Student: The target is the toxin RelE3: MATVVYSARALDHLEQAFAFLRRENPRAARESVVAIRSAATLLAAHPLAGRRLHGDIRELVISFGQTGYVALYRFVPARQEIRILAIRHQRELHYRP

The starting binder is this nanobody: QVQLVESGGGSVQAGGSLRLSCAASGSISSFKLIAWFRQAPGKGREGVAVILLIPDYADAVKGRFTISQDNAKNTLYLQMNSLKPEDTAMYYCAASHGVRVSSPLAGEGDLDYWGQGTQVTVSS

Tutor: All structures and changes in binding here are computed predictions, not measurements.

Student: What do the binder mutations L53H and S102A do?

Tutor: Predicted affinity is far lower. Binder Leu53 rests against target Leu14, Glu15, Phe18 and Val33, a largely hydrophobic patch that probably suits polar histidine poorly. Binder Ser102 only grazes the target. The candidate has no reliable pose, so neither mutation can be singled out.

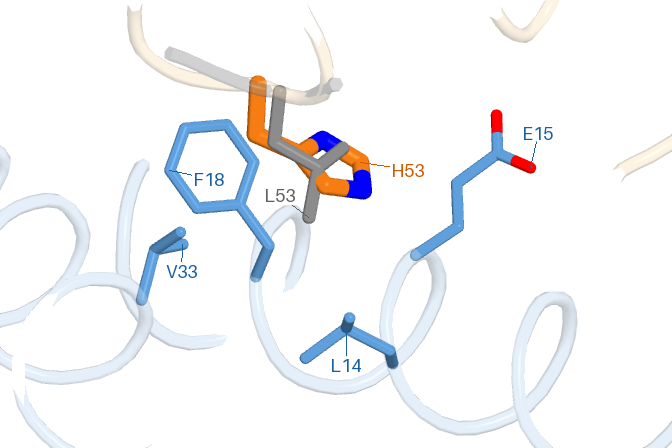
L53H on the earlier pose, with the old side chain gray, the new one orange, and target Leu14, Glu15, Phe18 and Val33 blue. In every panel, a dashed line is a polar contact in that particular model; a bond that most other predictions lack is treated as absent in the text.

Student: What about D56L with V101I?

Tutor: Predicted affinity is higher, and this becomes the working design. Binder Leu56 gives up aspartate's salt bridge to target Arg37 but still lies against that residue. The pose shifts: the backbone hydrogen bonding of binder residue 101 moves from target Tyr6 to Val4, and the isoleucine touches target Ala40. Binder Val99 now pairs with target Tyr6, and binder Pro104 gains a backbone hydrogen bond to target Arg37. These gains may outweigh the lost links from binder Lys32 to target Asp12 and binder Ile54 to target Arg37.

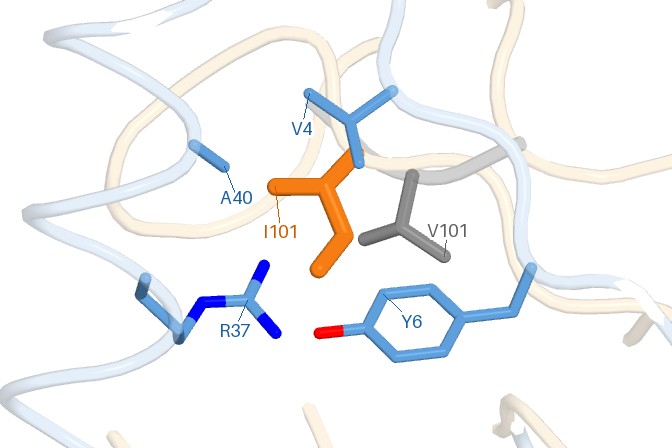
V101I, with the old binder laid onto the new pose, near target Val4, Tyr6, Arg37 and Ala40.

Student: And L53Y, L56D and I101G?

Tutor: By the model, this candidate is far less likely to bind, and its placement is uncertain. Tyrosine may be too bulky for binder Leu53's hydrophobic site. Glycine removes the side chain that meets target Ala40 and could loosen the backbone paired with target Val4.

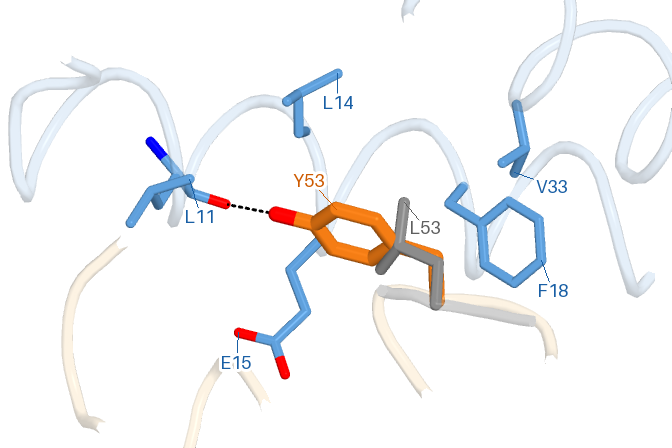
L53Y among target Leu14, Glu15, Phe18 and Val33.

Student: How do L52H, L53T and R100G fare?

Tutor: Predicted affinity is much lower, with no dependable pose. Binder Leu52 makes little contact, but Leu53 covers hydrophobic target residues and binder Arg100 leans on target Val5. Shortening those last two side chains plausibly sacrifices packing.

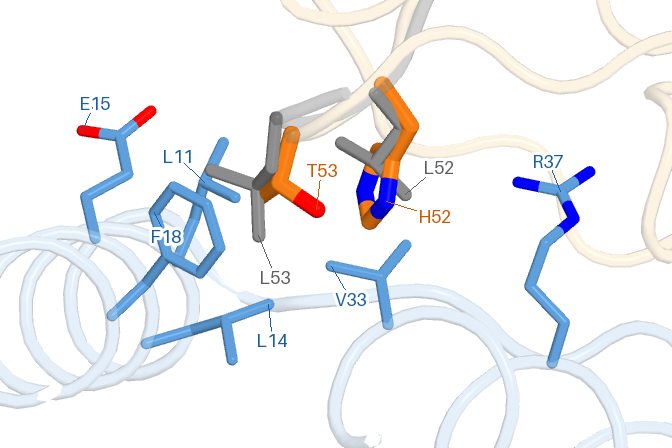
L53T and L52H on the earlier pose, near target Leu14, Phe18, Val33 and Arg37.

Student: What happens with I54M, R100N and P104Y?

Tutor: Binding is far less likely, by the model, which settles on no arrangement. Binder Ile54 normally sits against target Phe18, Arg30 and Val33, and binder Arg100 against target Val5. Either fit could suffer, and losing proline's rigidity may disturb the backbone bond to target Arg37.

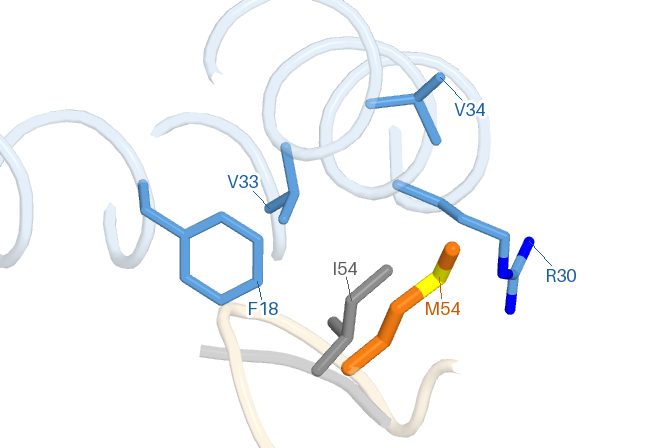
I54M on the earlier pose, beside target Phe18, Arg30, Val33 and Val34.

Student: And L56M, S102D and P104S?

Tutor: This candidate has far lower predicted affinity and no trustworthy pose. Binder Leu56 and Pro104 both engage target Arg37, so more flexible replacements may hold it less well. Aspartate also adds a charge where binder Ser102 only brushes target Thr3.

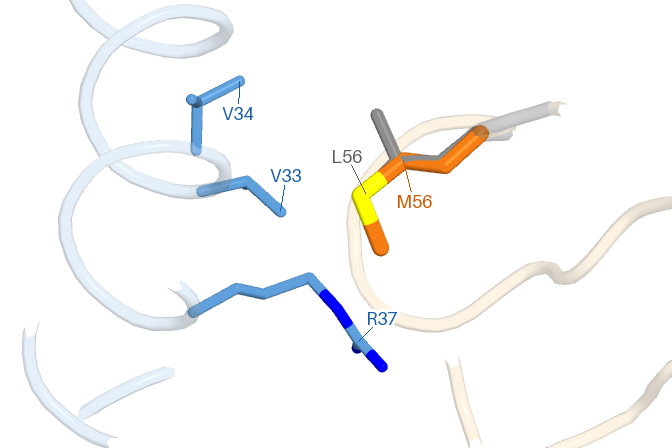
L56M on the earlier pose, by target Val33, Val34 and Arg37.

Student: What about L53M with L105G?

Tutor: Predicted affinity is much lower, and the new contacts are uncertain. Methionine is hydrophobic but lacks leucine's branched shape, which may matter against target Phe18 and Val33. Glycine could instead be responsible, by slackening the binder backbone that bonds to target Arg37.

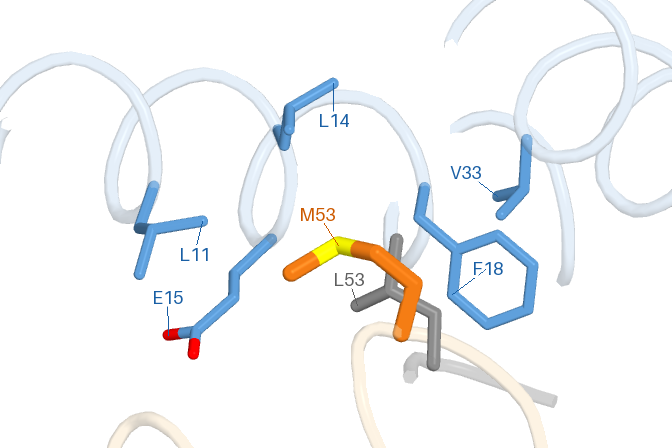
L53M among target Leu14, Glu15, Phe18 and Val33.

Student: What do L52F and V99L do?

Tutor: The candidate is more likely to bind, by the model, and both mutations enter the working design. Binder Leu52 only skims target Val33 and Arg37, whereas the phenylalanine reaches target Leu11 and Leu14, although binder Leu53 loses its contact with the latter. Binder Leu99 keeps valine's contacts with target Tyr6 and Leu11. The ring plausibly fills spare hydrophobic space, but its effect is not isolated.

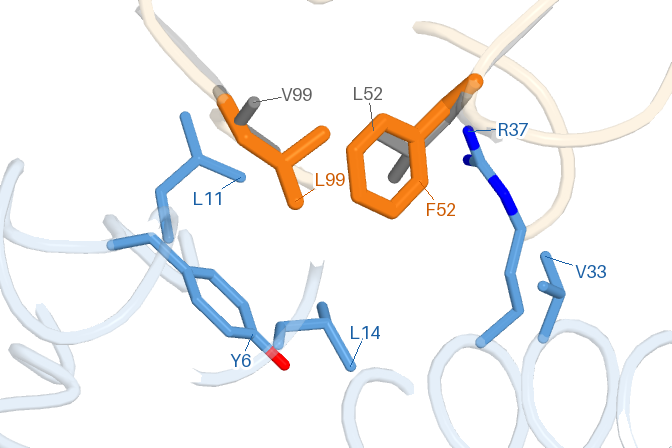
V99L and L52F near target Tyr6, Leu11, Leu14, Val33 and Arg37.

Student: How about I101V, S102Y and L105V?

Tutor: Predicted affinity is far lower, without a credible pose. Binder Ile101 pairs with target Val4, binder Ser102 touches target Thr3, and binder Leu105 bonds to target Arg37. Changing size and branching along this stretch may misalign its backbone.

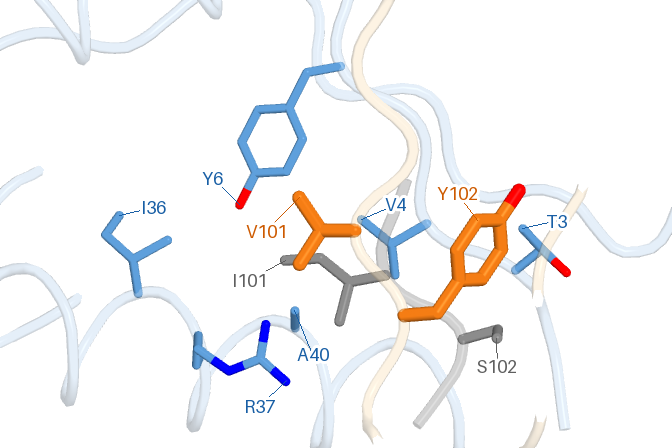
I101V and S102Y near target Thr3, Val4, Arg37 and Ala40.

Student: And L53Y, I54M and L99Y?

Tutor: The model makes binding much less likely and cannot place the nanobody reliably. Binder Leu53 and Ile54 share target Phe18 and Val33, while binder Leu99 meets target Tyr6 and Leu11. The tyrosines may crowd both patches.

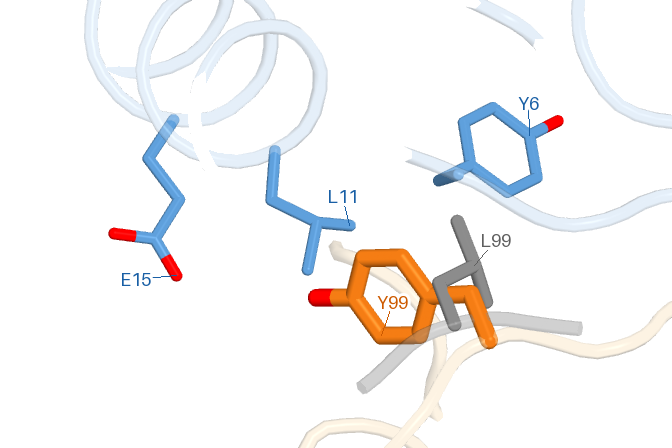
L99Y beside target Tyr6, Leu11 and Glu15.

Student: What comes of I34L, L99V and S103G?

Tutor: Predicted affinity is higher, and the working design takes all three. Binder residue 34 has no steady target contact before or after, Val99 keeps leucine's contacts, and Gly103 drops a faint touch on target Arg37. Elsewhere, binder Phe52 gains packing against target Tyr6 and Arg37, while binder Ile101 leaves target Ala40. The mutated residues' own contacts don't explain the gain, so the loops may be settling differently.

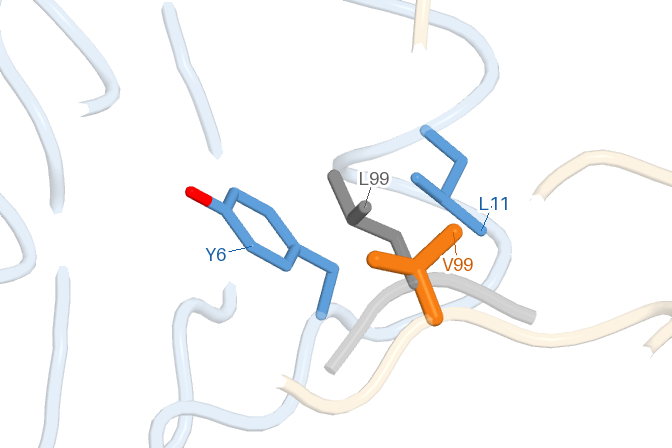
L99V beside target Tyr6 and Leu11.

Student: What about F52A, R100L and I101S?

Tutor: Predicted affinity is far lower, and no clear pose emerges. Alanine is probably too small to span target Tyr6, Leu11 and Arg37 as binder Phe52 does. The other mutations alter the stretch lying along target Thr3, Val4 and Val5, and may contribute.

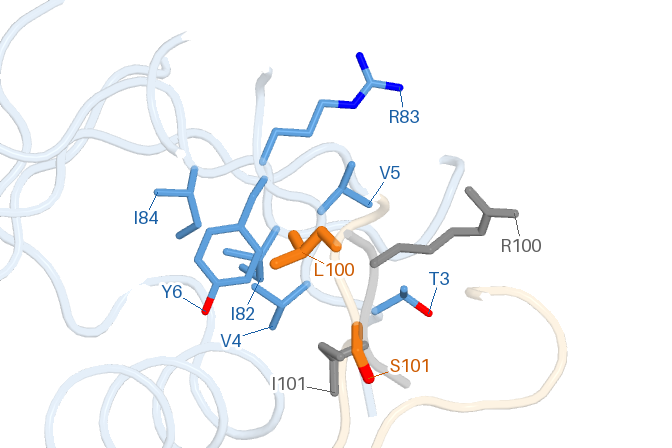
R100L and I101S on the earlier pose, along target Thr3, Val4, Val5 and Tyr6.

Student: And F52L with S102L?

Tutor: This candidate is much less likely to bind, by the model, and its pose is unresolved. Returning to leucine presumably gives up the ring's packing. Yet earlier designs dock with binder Leu52, so added bulk near target Thr3 may matter too.

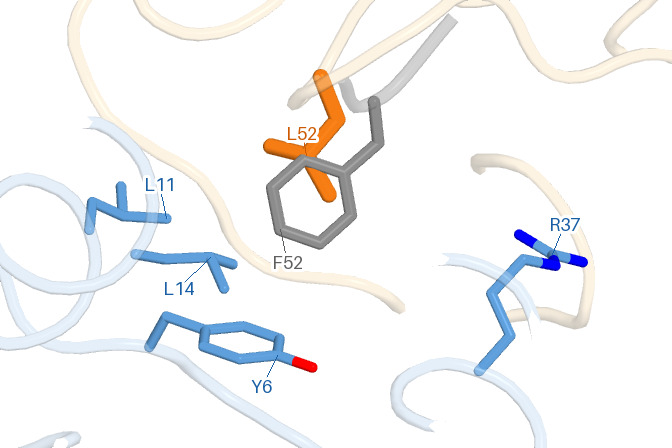
F52L among target Tyr6, Leu11, Leu14 and Arg37.

Student: How do F52K and L56D fare?

Tutor: They give far lower predicted affinity, with no reliable placement. Lysine would bring a positive charge beside target Leu11 and Arg37, one hydrophobic and the other also positive. Aspartate could restore the original salt bridge, but any such benefit appears insufficient.

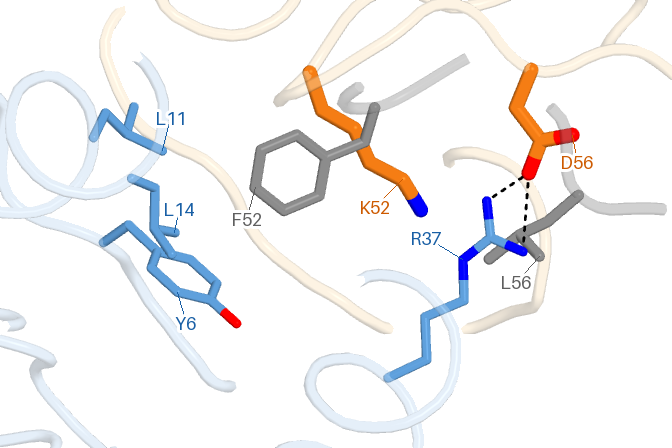
F52K and L56D near target Tyr6, Leu11, Leu14 and Arg37.

Student: What happens with I54V, L56R and L105M?

Tutor: Predicted affinity is lower. The shorter binder Val54 keeps target Phe18 and Val33 but loses Arg30. Binder Arg56 lies against target Arg37, where like charges probably repel. That target arginine also loses its packing with binder Phe52 and its hydrogen bonds to the binder backbone at 104 and 105.

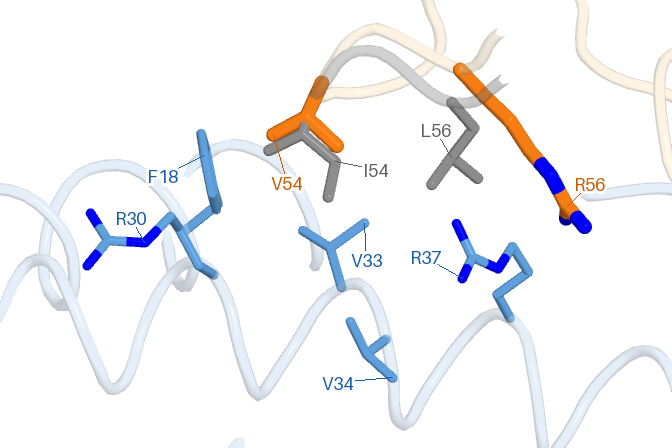
I54V and L56R near target Phe18, Arg30, Val33 and Arg37.

Student: And F52D with L53Y?

Tutor: By the model, binding is far less likely, with no convincing pose. Burying aspartate against target Tyr6 and Leu11 would probably be costly, since its charge prefers water. Tyrosine may also fit poorly against target Phe18 and Val33.

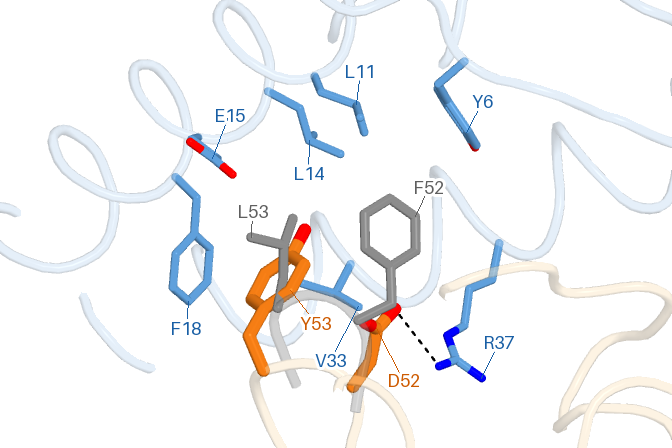
L53Y and F52D near target Tyr6, Leu11, Phe18 and Val33.

Student: What do V99W and I101N do?

Tutor: Predicted affinity is much lower. Both positions keep their backbone bonds to target Tyr6 and Val4, and binder Asn101 and Leu53 even gain contact with target Ala40 and Leu14, respectively. However, binder Phe52 loses target Tyr6 and Arg37. Perhaps tryptophan displaces that ring from their shared patch.

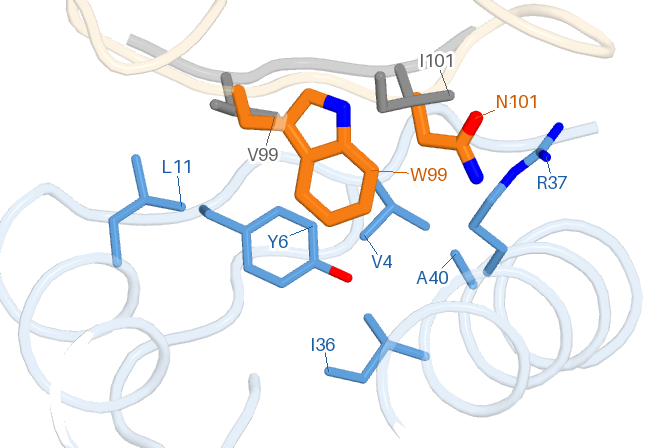
V99W and I101N near target Val4, Tyr6, Leu11 and Ala40.

Student: How about S102H with D110N?

Tutor: The candidate is less likely to bind, by the model. Both original residues only graze target Thr3. Binder His102 now hydrogen-bonds to it and touches target Met1, binder Asn110 makes no steady contact, and binder Leu53 regains target Leu14. These contacts don't explain the decline.

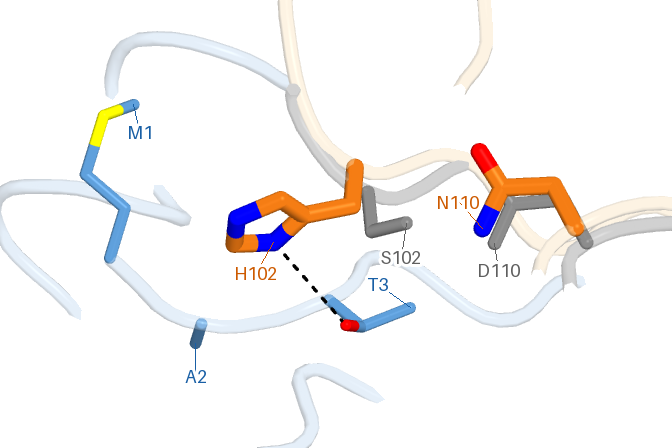
S102H and D110N near target Met1, Ala2 and Thr3.

Student: And P104D with L105W?

Tutor: Predicted affinity is lower. Both positions trade backbone hydrogen bonds to target Arg37 for glancing contacts, and binder Phe52 also parts from that arginine. The original proline and leucine may hold the loop in a shape suited to those bonds.

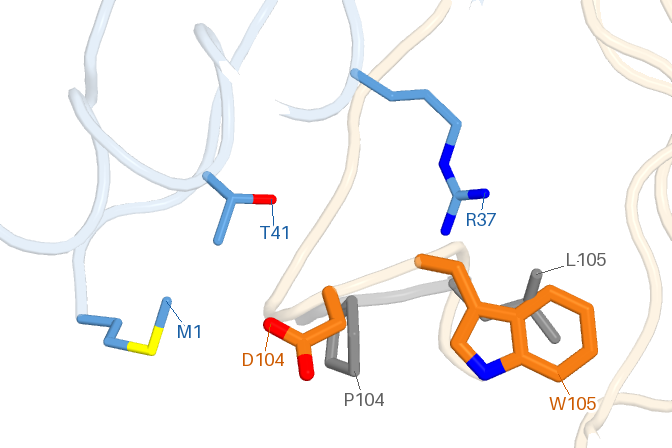
P104D and L105W near target Met1, Arg37 and Thr41.

Student: Which design is best overall?

Tutor: The working design carrying I34L, L52F, D56L, V101I and S103G, whose predicted affinity is far higher than the starting nanobody's and whose interface is confidently modelled.

Its sequence is: QVQLVESGGGSVQAGGSLRLSCAASGSISSFKLLAWFRQAPGKGREGVAVIFLIPLYADAVKGRFTISQDNAKNTLYLQMNSLKPEDTAMYYCAASHGVRISGPLAGEGDLDYWGQGTQVTVSS

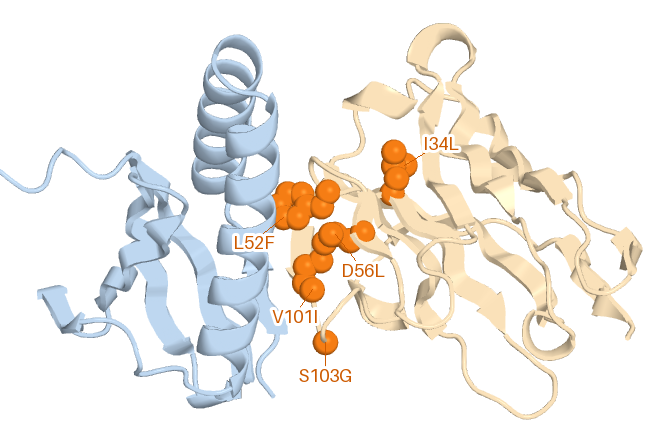
The final complex, with the target pale blue, the binder pale orange and side chains that differ from the start as orange spheres.

Student: What does this target want from a binder?

Tutor: The predictions favor closely fitted hydrophobic side chains in the binder's CDR2 loop: an aromatic ring at 52 against target Tyr6, Leu11 and Arg37, branched residues at binder 53 and 54 against target Phe18 and Val33, and leucine at binder 56 along target Arg37. Binder Lys32 supplies a salt bridge to target Glu15.

In CDR3, they favor backbone pairing, with binder Val99 and Ile101 bonded to target Tyr6 and Val4. Such beta-branched residues generally suit an extended strand. Between them, binder Arg100 lies over target Thr3 and Val5, while the backbone of binder Pro104 and Leu105 holds target Arg37.

They disfavor candidates with small or charged residues at binder position 52, replacements for Leu53, positive charge at 56, large aromatics at 99, or changes to Ser102, Pro104 or Leu105. Because every candidate combines mutations, each of these single-position preferences remains an inference.